An aspartate caps a helical stripe of valines on the target, a response regulator receiver domain protein from Roseovarius. An antibody Fv is modelled against this helix and the neighbouring strand.

Target: MALSSVLVVEDDPVICVGLEVALSDAGCQSLKSACSYEDALAAINARSFDYCILDLDLGNSFKGPFPNEPEGRRLLAILQSRGVSTVVYSGILDEQRRIRDLDPSVITIDKTEPAQTVIEALGRFKRSNSALA

Starting Fv: VH: QVQLVQSGAEVKKPGASVKVSCKAFGYTFTNYNIHWVRQAPGQGLEWVGWIDPEDGDTNYAQKFQGRVTMTRDTSISTAYMELSRLRSDDTAVYYCARPLIGSSPSGAFAYWGQGTMVTVSS VL: DIQMTQSPSSVSASVGDRVTIACRASQSISIILNWYQQRPGKAPQLLIYALSRLASGVPSRFSGSGSGTDFTLTINSLQPEDFATYYCQQGLSKPLTFGGGTKLEIK

Predicted complex (target, then binder):
């Protein structure tokens, strides 16, 4: 049985609860939330995740050596390098467009879409991974 | 089955300390925060704080800051709450509780220990 | 801190009645409100989470509703096993806080 684990990187607790409810409805019981770049990186370094829901706008909590780079984009690159199936859930249209231009394979979902749309996108990864096994 | 099992009742004098344990069964201990909630006799519920068993990070209600210490031992899936400089108004049942999902900010406590009565009397 | 105020502090009702319990937050907590049932001598049990979501195994006669600051737990067709104290709780911000409780007594 493949273990299913989801990382949610989001600093807005109302959005986190919405995603939690949608994940619970989908039968997911393995969830970690991170509200900052530093928390997300610590979580990724501590254990493996199969999936991630990533907000590109993590506020001003980032304090790393590259302050001009959006925290969400830097984290996306790390997640991709670790093979984590990631859905970007963002309200920043320009960043969504830039990510799609750079890598059309990245699933981006605007925050005007309901949390259920994000969960359905994760389900597509799960079905594909099972078919390859 | 998810289960939280707490240590037994304690009787303490004012000024002493108490350490309550909470052993977790049926799930991956490091994936979920452990919260502590107390209930004085005949009273409501009061949140004390949480510990993240993954890294040992803690957050305490301001009322308890400086008197409470939460720790864990991941090798035996056990969380601890220590309360020092006890007063008679610390007499309560102390519960450990696990959230429904992970470290989610929802704070919905799906699983509770059986409670540990701590009595502080001279 | 977000203060949670429950009313009434106690209520008596008969089997089959519809009972409502009110909970008010001192500031908006959106939908991040949970309800617990506590029977005498027992730990609390999660009843409803995220405003209106029933916890596993909770009968459908329980429902939660409300918005922002004003919330209601409703028990339709009250049963003898529903004799308990009910607590609301906000999960939005630390410290997490509970209402003072409502004791439901069955006539």
């Amino acid at each position: 049985m493949a273990l299913s684990s989801v990382l949610v990187v989001e600093d807005d607790p109302v959005i986190c609860v919405g995603l939690e409810v949608a994940l619970s409805d989908a039968g997911c019981q393995s969830l970690k939330s991170a509200c900052s770049y530093e928390d997300a990186l610590a979580a990724i370094n501590a254990r493996s995740f199969d999936y991630c829901i990533l907000d590109l706008d993590l506020g001003n909590s980032f304090k790393g050596p590259f302050p001009n780079e959006p925290e969400g984009r830097r984290l996306l690159a790390i997640l991709q390098s670790r093979g984590v199936s990631t859905v970007v859930y963002s309200g920043i249209l320009d960043e969504q467009r830039r990510i799609r231009d750079l890598d059309p394979s990245v699933i981006t979902i605007d925050k005007t879409e309901p949390a259920q749309t994000v969960i359905e996108a994760l389900g597509r990864f799960k079905r594909s991974n099972s078919a390859l096994a | 089955q998810v289960q939280l099992v707490q240590s037994g009742a304690e009787v303490k004098k004012p000024g002493a300390s108490v350490k309550v344990s909470c052993k977790a069964f049926g799930y991956t201990f490091t994936n979920y925060n452990i919260h502590w909630v107390r209930q004085a006799p005949g009273q409501g519920l009061e949140w004390v704080g949480w510990i993240d068993p993954e890294d040992g990070d803690t957050n305490y209600a301001q009322k308890f800051q400086g008197r409470v210490t939460m720790t864990r031992d991941t090798s035996i899936s056990t969380a601890y709450m220590e309360l020092s400089r006890l007063r008679s108004d610390d007499t309560a049942v102390y519960y450990c509780a696990r959230p429904l999902i992970g470290s989610s900010p929802s704070g919905a406590f799906a699983y509770w220990g059986q409670g540990t009565m701590v009595t502080v009397s001279s | 801190d977000i203060q949670m105020t429950q009313s009434p502090s106690s209520v008596s009702a008969s089997v089959g009645d519809r009972v409502t319990i009110a909970c008010r937050a001192s500031q908006s907590i959106s939908i991040i409100l949970n309800w617990y049932q506590q029977r005498p001598g027992k730990a609390p049990q999660l009843l409803i989470y995220a405003l209106s979501r029933l916890a596993s195994g909770v009968p459908s006669r329980f429902s939660g509703s409300g918005s922002g600051t004003d919330f209601t737990l409703t028990i339709n067709s009250l049963q003898p096993e529903d004799f308990a104290t009910y607590y609301c709780q906000q999960g939005l911000s630390k410290p997490l806080t509970f209402g003072g409780g409502t004791k439901l007594e069955i006539k």

All structures and outcomes here come from comparing computed models of the interface, not from measurements. Binder residues are marked HC (heavy chain) or LC (light chain), unmarked residues are the target's, and numbering is sequential along each chain. The reference is the best design so far.

## Trial 1: Two heavy-chain loops

Problem: HC N31 hydrogen-bonds to R47, HC I101 rests against E20, S24 and L31, and HC S104 hydrogen-bonds to E20. What does HC N31D+I101N+S104Y do?

Solution: It is computed to be unfavorable, and no reliable pose emerges. Lost hydrophobic packing or crowding by tyrosine could be responsible, but the substitutions cannot be separated.

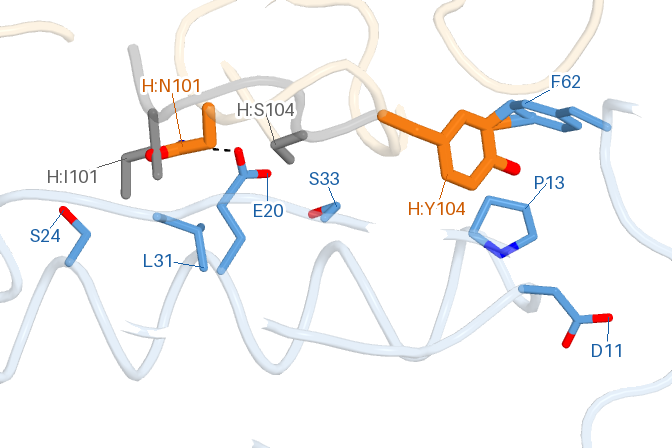
HC I101N+S104Y near E20, S24 and L31, with old side chains gray, new ones orange and target residues blue. Here and below, any dashes link polar atoms that lie close in one sampled model; the text counts only contacts that most of the models share.

## Trial 2: A ring in CDR-H3

Problem: HC I101 touches E20, S24 and L31. How does HC I101F fare?

Solution: The modelled interface improves, making this the reference. Phenylalanine lies against E20 and S24, and LC I32 picks up P13. The broad ring probably covers the helix surface better.

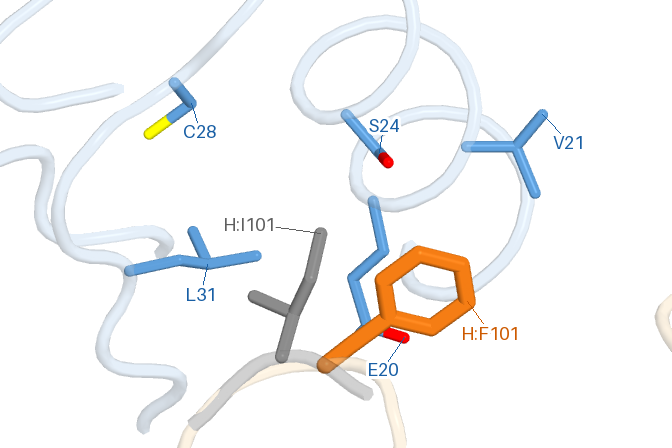
HC I101F beside E20, S24 and L31.

## Trial 3: Glycine in CDR-L2

Problem: LC R53 leans on V21 and forms a salt bridge with D25. What follows from LC R53G?

Solution: A predicted loss. Glycine makes no lasting target contact, so the cost likely reflects the missing charge pair and packing.

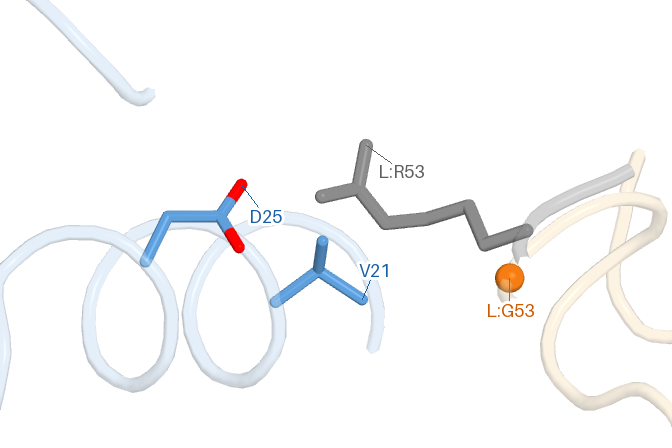
LC R53G with V21 and D25.

## Trial 4: Hydrophobic swaps

Problem: HC E54 contacts A46 and R47, LC I32 covers P13, V14 and V17, and LC L92 meets P13. What about HC E54M + LC I32F+L92V?

Solution: The modelled interface deteriorates. HC M54 keeps only R47, LC F32 trades P13 for G18 and V21, and LC V92 touches P13, V14 and V17. The pose shifts, and HC S103 loses its hydrogen bond to the S33 backbone, which may outweigh the new packing.

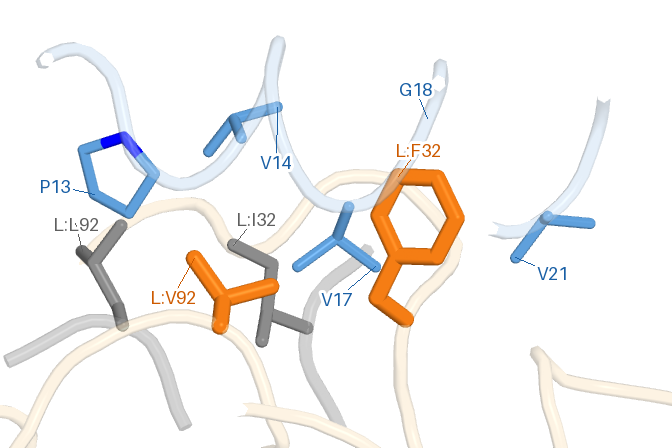
LC I32F+L92V against P13, V14, V17 and V21.

## Trial 5: Reversing a charge

Problem: LC R53 pairs with D25 while lying across V21. How does the interface respond to LC R53E?

Solution: The predicted loss is large, and the binder cannot be placed with confidence. Glutamate presumably turns attraction to D25 into repulsion.

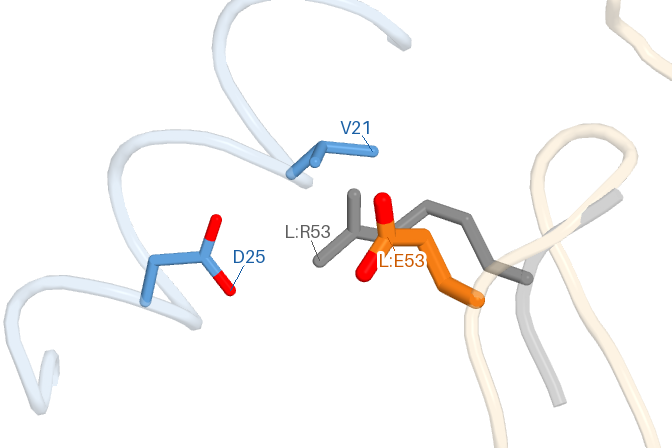
LC R53E near V21 and D25.

## Trial 6: Polar substitutions

Problem: HC N31 bonds to R47, HC S103 touches K32 and hydrogen-bonds to the S33 backbone, and LC I32 sits on P13, V14 and V17. What comes of HC N31Q+S103H + LC I32N?

Solution: The combination is computed to be strongly unfavorable, leaving the pose uncertain. Histidine may crowd the strand, and asparagine may suit the nonpolar patch poorly, though neither is tested alone.

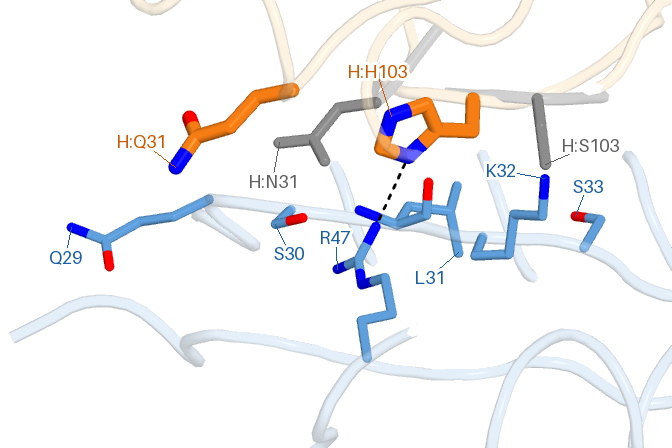
HC N31Q+S103H around S30, K32, S33 and R47.

## Trial 7: Tryptophan at the strand

Problem: HC S103 lies against K32 and bonds to the S33 backbone. What does HC S103W change?

Solution: The modelled interface deteriorates sharply, with no dependable pose. Serine must approach closely to bond with a backbone, and tryptophan probably cannot fit that space.

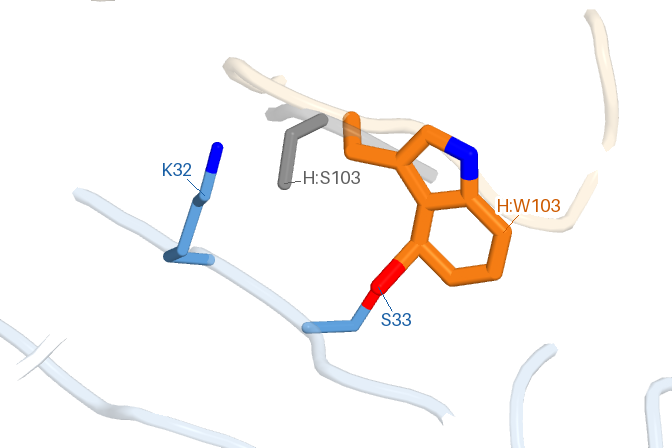
HC S103W beside K32 and S33.

## Trial 8: Across the site

Problem: HC E54 meets A46 and R47, HC F101 covers E20 and S24, and LC A50 grazes V17 and V21. How does HC E54W+F101N + LC A50E compare?

Solution: It brings a large predicted loss and no trustworthy placement. Removing the phenylalanine and putting a charge beside valines are plausible causes, although the tryptophan may contribute too.

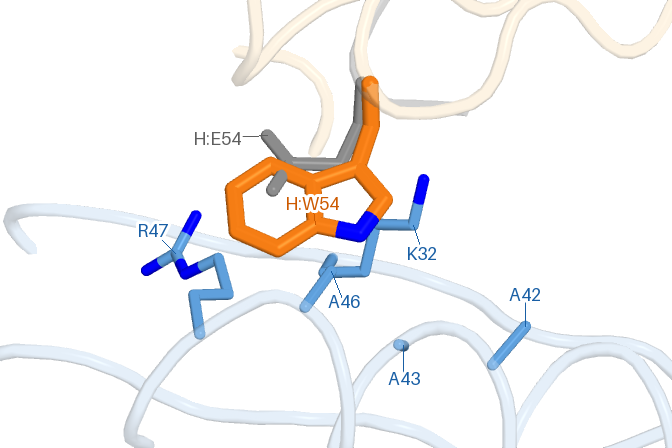
HC E54W, laid onto the earlier design's pose, near K32, A46 and R47.

## Trial 9: Lysine for arginine

Problem: LC R53 engages V21 and D25. Does LC R53K make a difference?

Solution: The modelled interface is essentially unchanged, and the reference keeps arginine. Lysine preserves both packing and salt bridge, suggesting that a positive charge on a long, flexible stem is what counts.

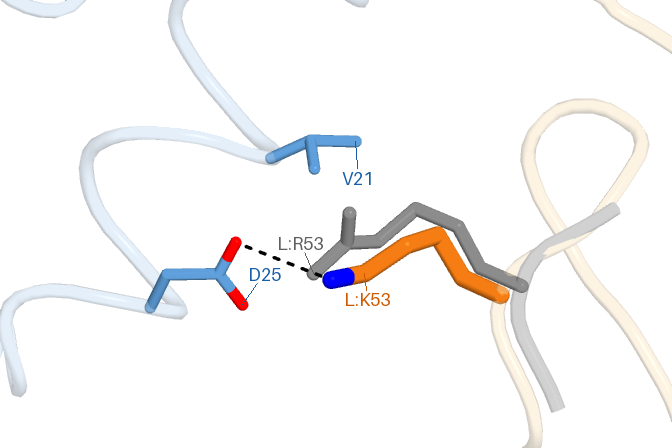
LC R53K with V21 and D25.

## Trial 10: A ring near V17

Problem: HC S106 only brushes V17. What happens with HC S106F?

Solution: It is computed to be about neutral and is not kept. The ring settles against V17, and HC N31 gains a hydrogen bond to S30. These added contacts do not explain the flat result.

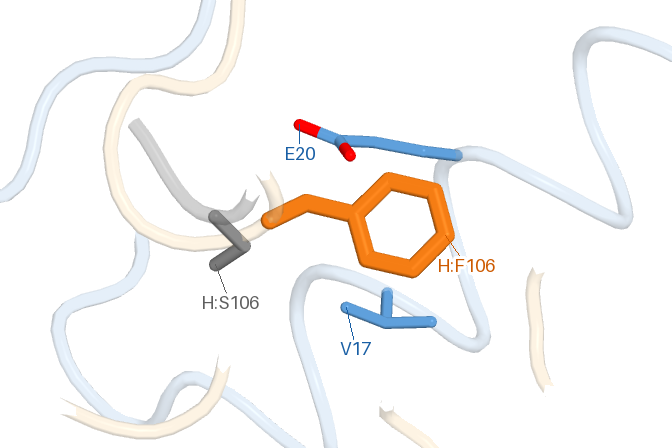
HC S106F near V17 and E20.

## Trial 11: An aromatic in CDR-L2

Problem: LC R53 spans nonpolar V21 and charged D25. Where does LC R53F leave the design?

Solution: With a large predicted loss. No convincing pose is found. Phenylalanine cannot pair with D25, and its rigid bulk may shield that charge from water, which could explain why it costs more than glycine.

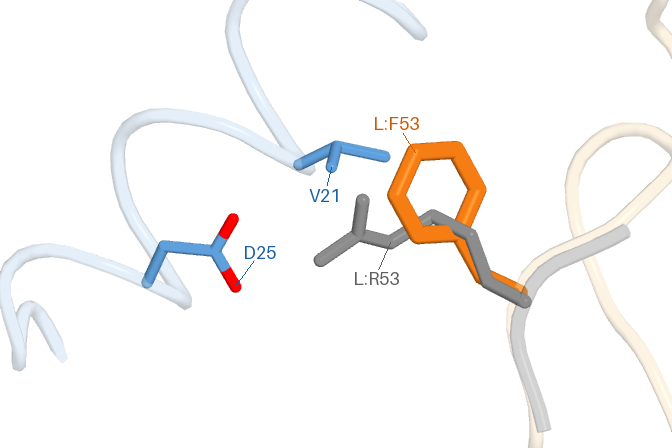
LC R53F beside V21 and D25.

## Trial 12: An amide at the strand

Problem: HC S103 contacts K32 and the S33 backbone. What is the effect of HC S103N?

Solution: A predicted gain, and a new reference. Asparagine keeps the packing and hydrogen bond, while HC E54 gains a salt bridge with R47. A compact polar group seems to fit here, and the benefit may be indirect.

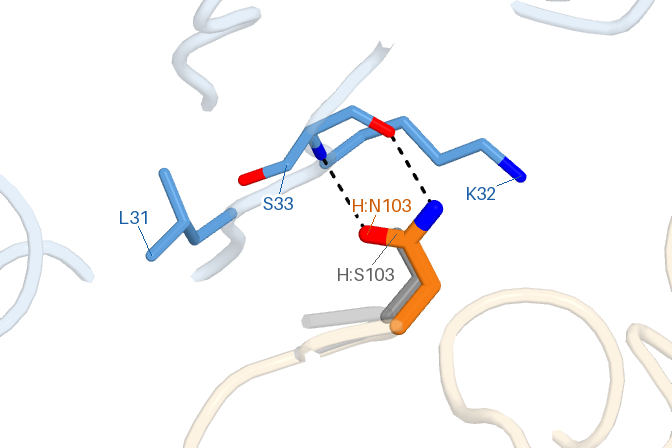
HC S103N alongside L31, K32 and S33.

## Trial 13: Ring, charge and hydroxyl

Problem: HC N31 hydrogen-bonds to R47, HC L100 has no consistent target partner, and HC N103 contacts K32 and the S33 backbone. What does HC N31F+L100R+N103S bring?

Solution: The set is computed to be favorable and becomes the reference. HC F31 rests on S30 and R47, HC R100 hydrogen-bonds to S24, and HC F101 adds L23 and C28. The restored HC S103 bonds to the S33 backbone and pairs its own backbone with that of L31. Broader packing and new hydrogen bonds probably help, but no single substitution can take the credit.

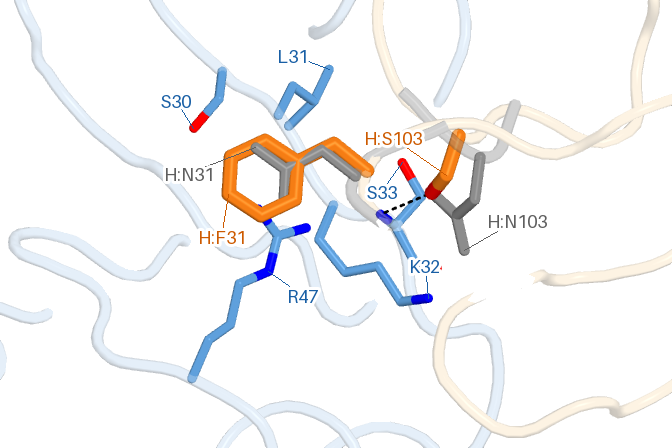
HC N31F+N103S near S30, L31, S33 and R47.

## Trial 14: An extra methyl

Problem: HC S106 makes glancing contact with P13 and V17. Does HC S106T matter?

Solution: The modelled interface holds level, so the reference stays. Threonine presses against V17, but as with phenylalanine, extra contact here seems to add little.

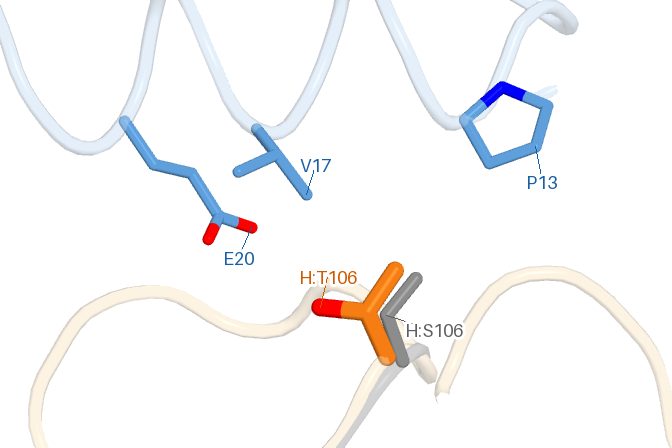
HC S106T with P13, V17 and E20.

## What the predictions favor

The best design comes from trial 13. It carries HC N31F+L100R+I101F, has a confidently modelled interface and represents a large predicted gain over the start.

Final Fv: VH: QVQLVQSGAEVKKPGASVKVSCKAFGYTFTFYNIHWVRQAPGQGLEWVGWIDPEDGDTNYAQKFQGRVTMTRDTSISTAYMELSRLRSDDTAVYYCARPRFGSSPSGAFAYWGQGTMVTVSS VL: DIQMTQSPSSVSASVGDRVTIACRASQSISIILNWYQQRPGKAPQLLIYALSRLASGVPSRFSGSGSGTDFTLTINSLQPEDFATYYCQQGLSKPLTFGGGTKLEIK

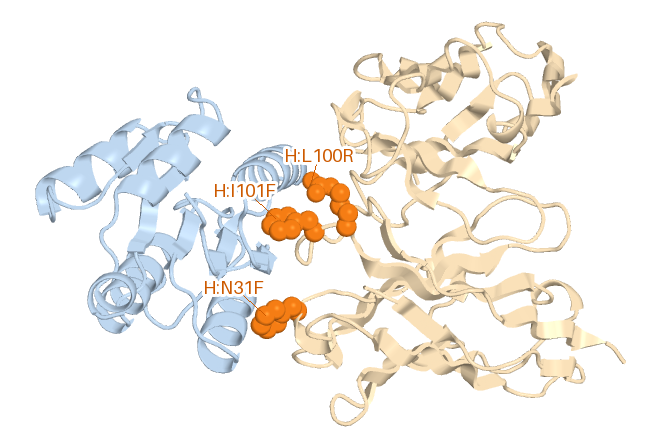
The final complex, with the target pale blue, the binder pale orange and side chains that differ from the start as orange spheres.

Along the helix, the predictions favor an aromatic ring at HC 101 over E20 and S24, and a long positive side chain at LC 53 to cross V21 and reach D25. Aliphatic LC I32 and LC L92 cover the patch formed by P13, V14 and V17, while HC S104 hydrogen-bonds to E20.

At the strand, they favor serine or asparagine at HC 103, bonded to the S33 backbone. Acidic HC D52 pairs with K32, and HC E54 with both K32 and R47. Phenylalanine at HC 31 and arginine at HC 100 are supported only as part of a combination.

The models argue against removing or reversing the charge at LC 53 and against a bulky ring at HC 103. Less certainly, they disfavor polar replacements at HC 101 and LC 32. Enlarging HC 106 offers no predicted advantage.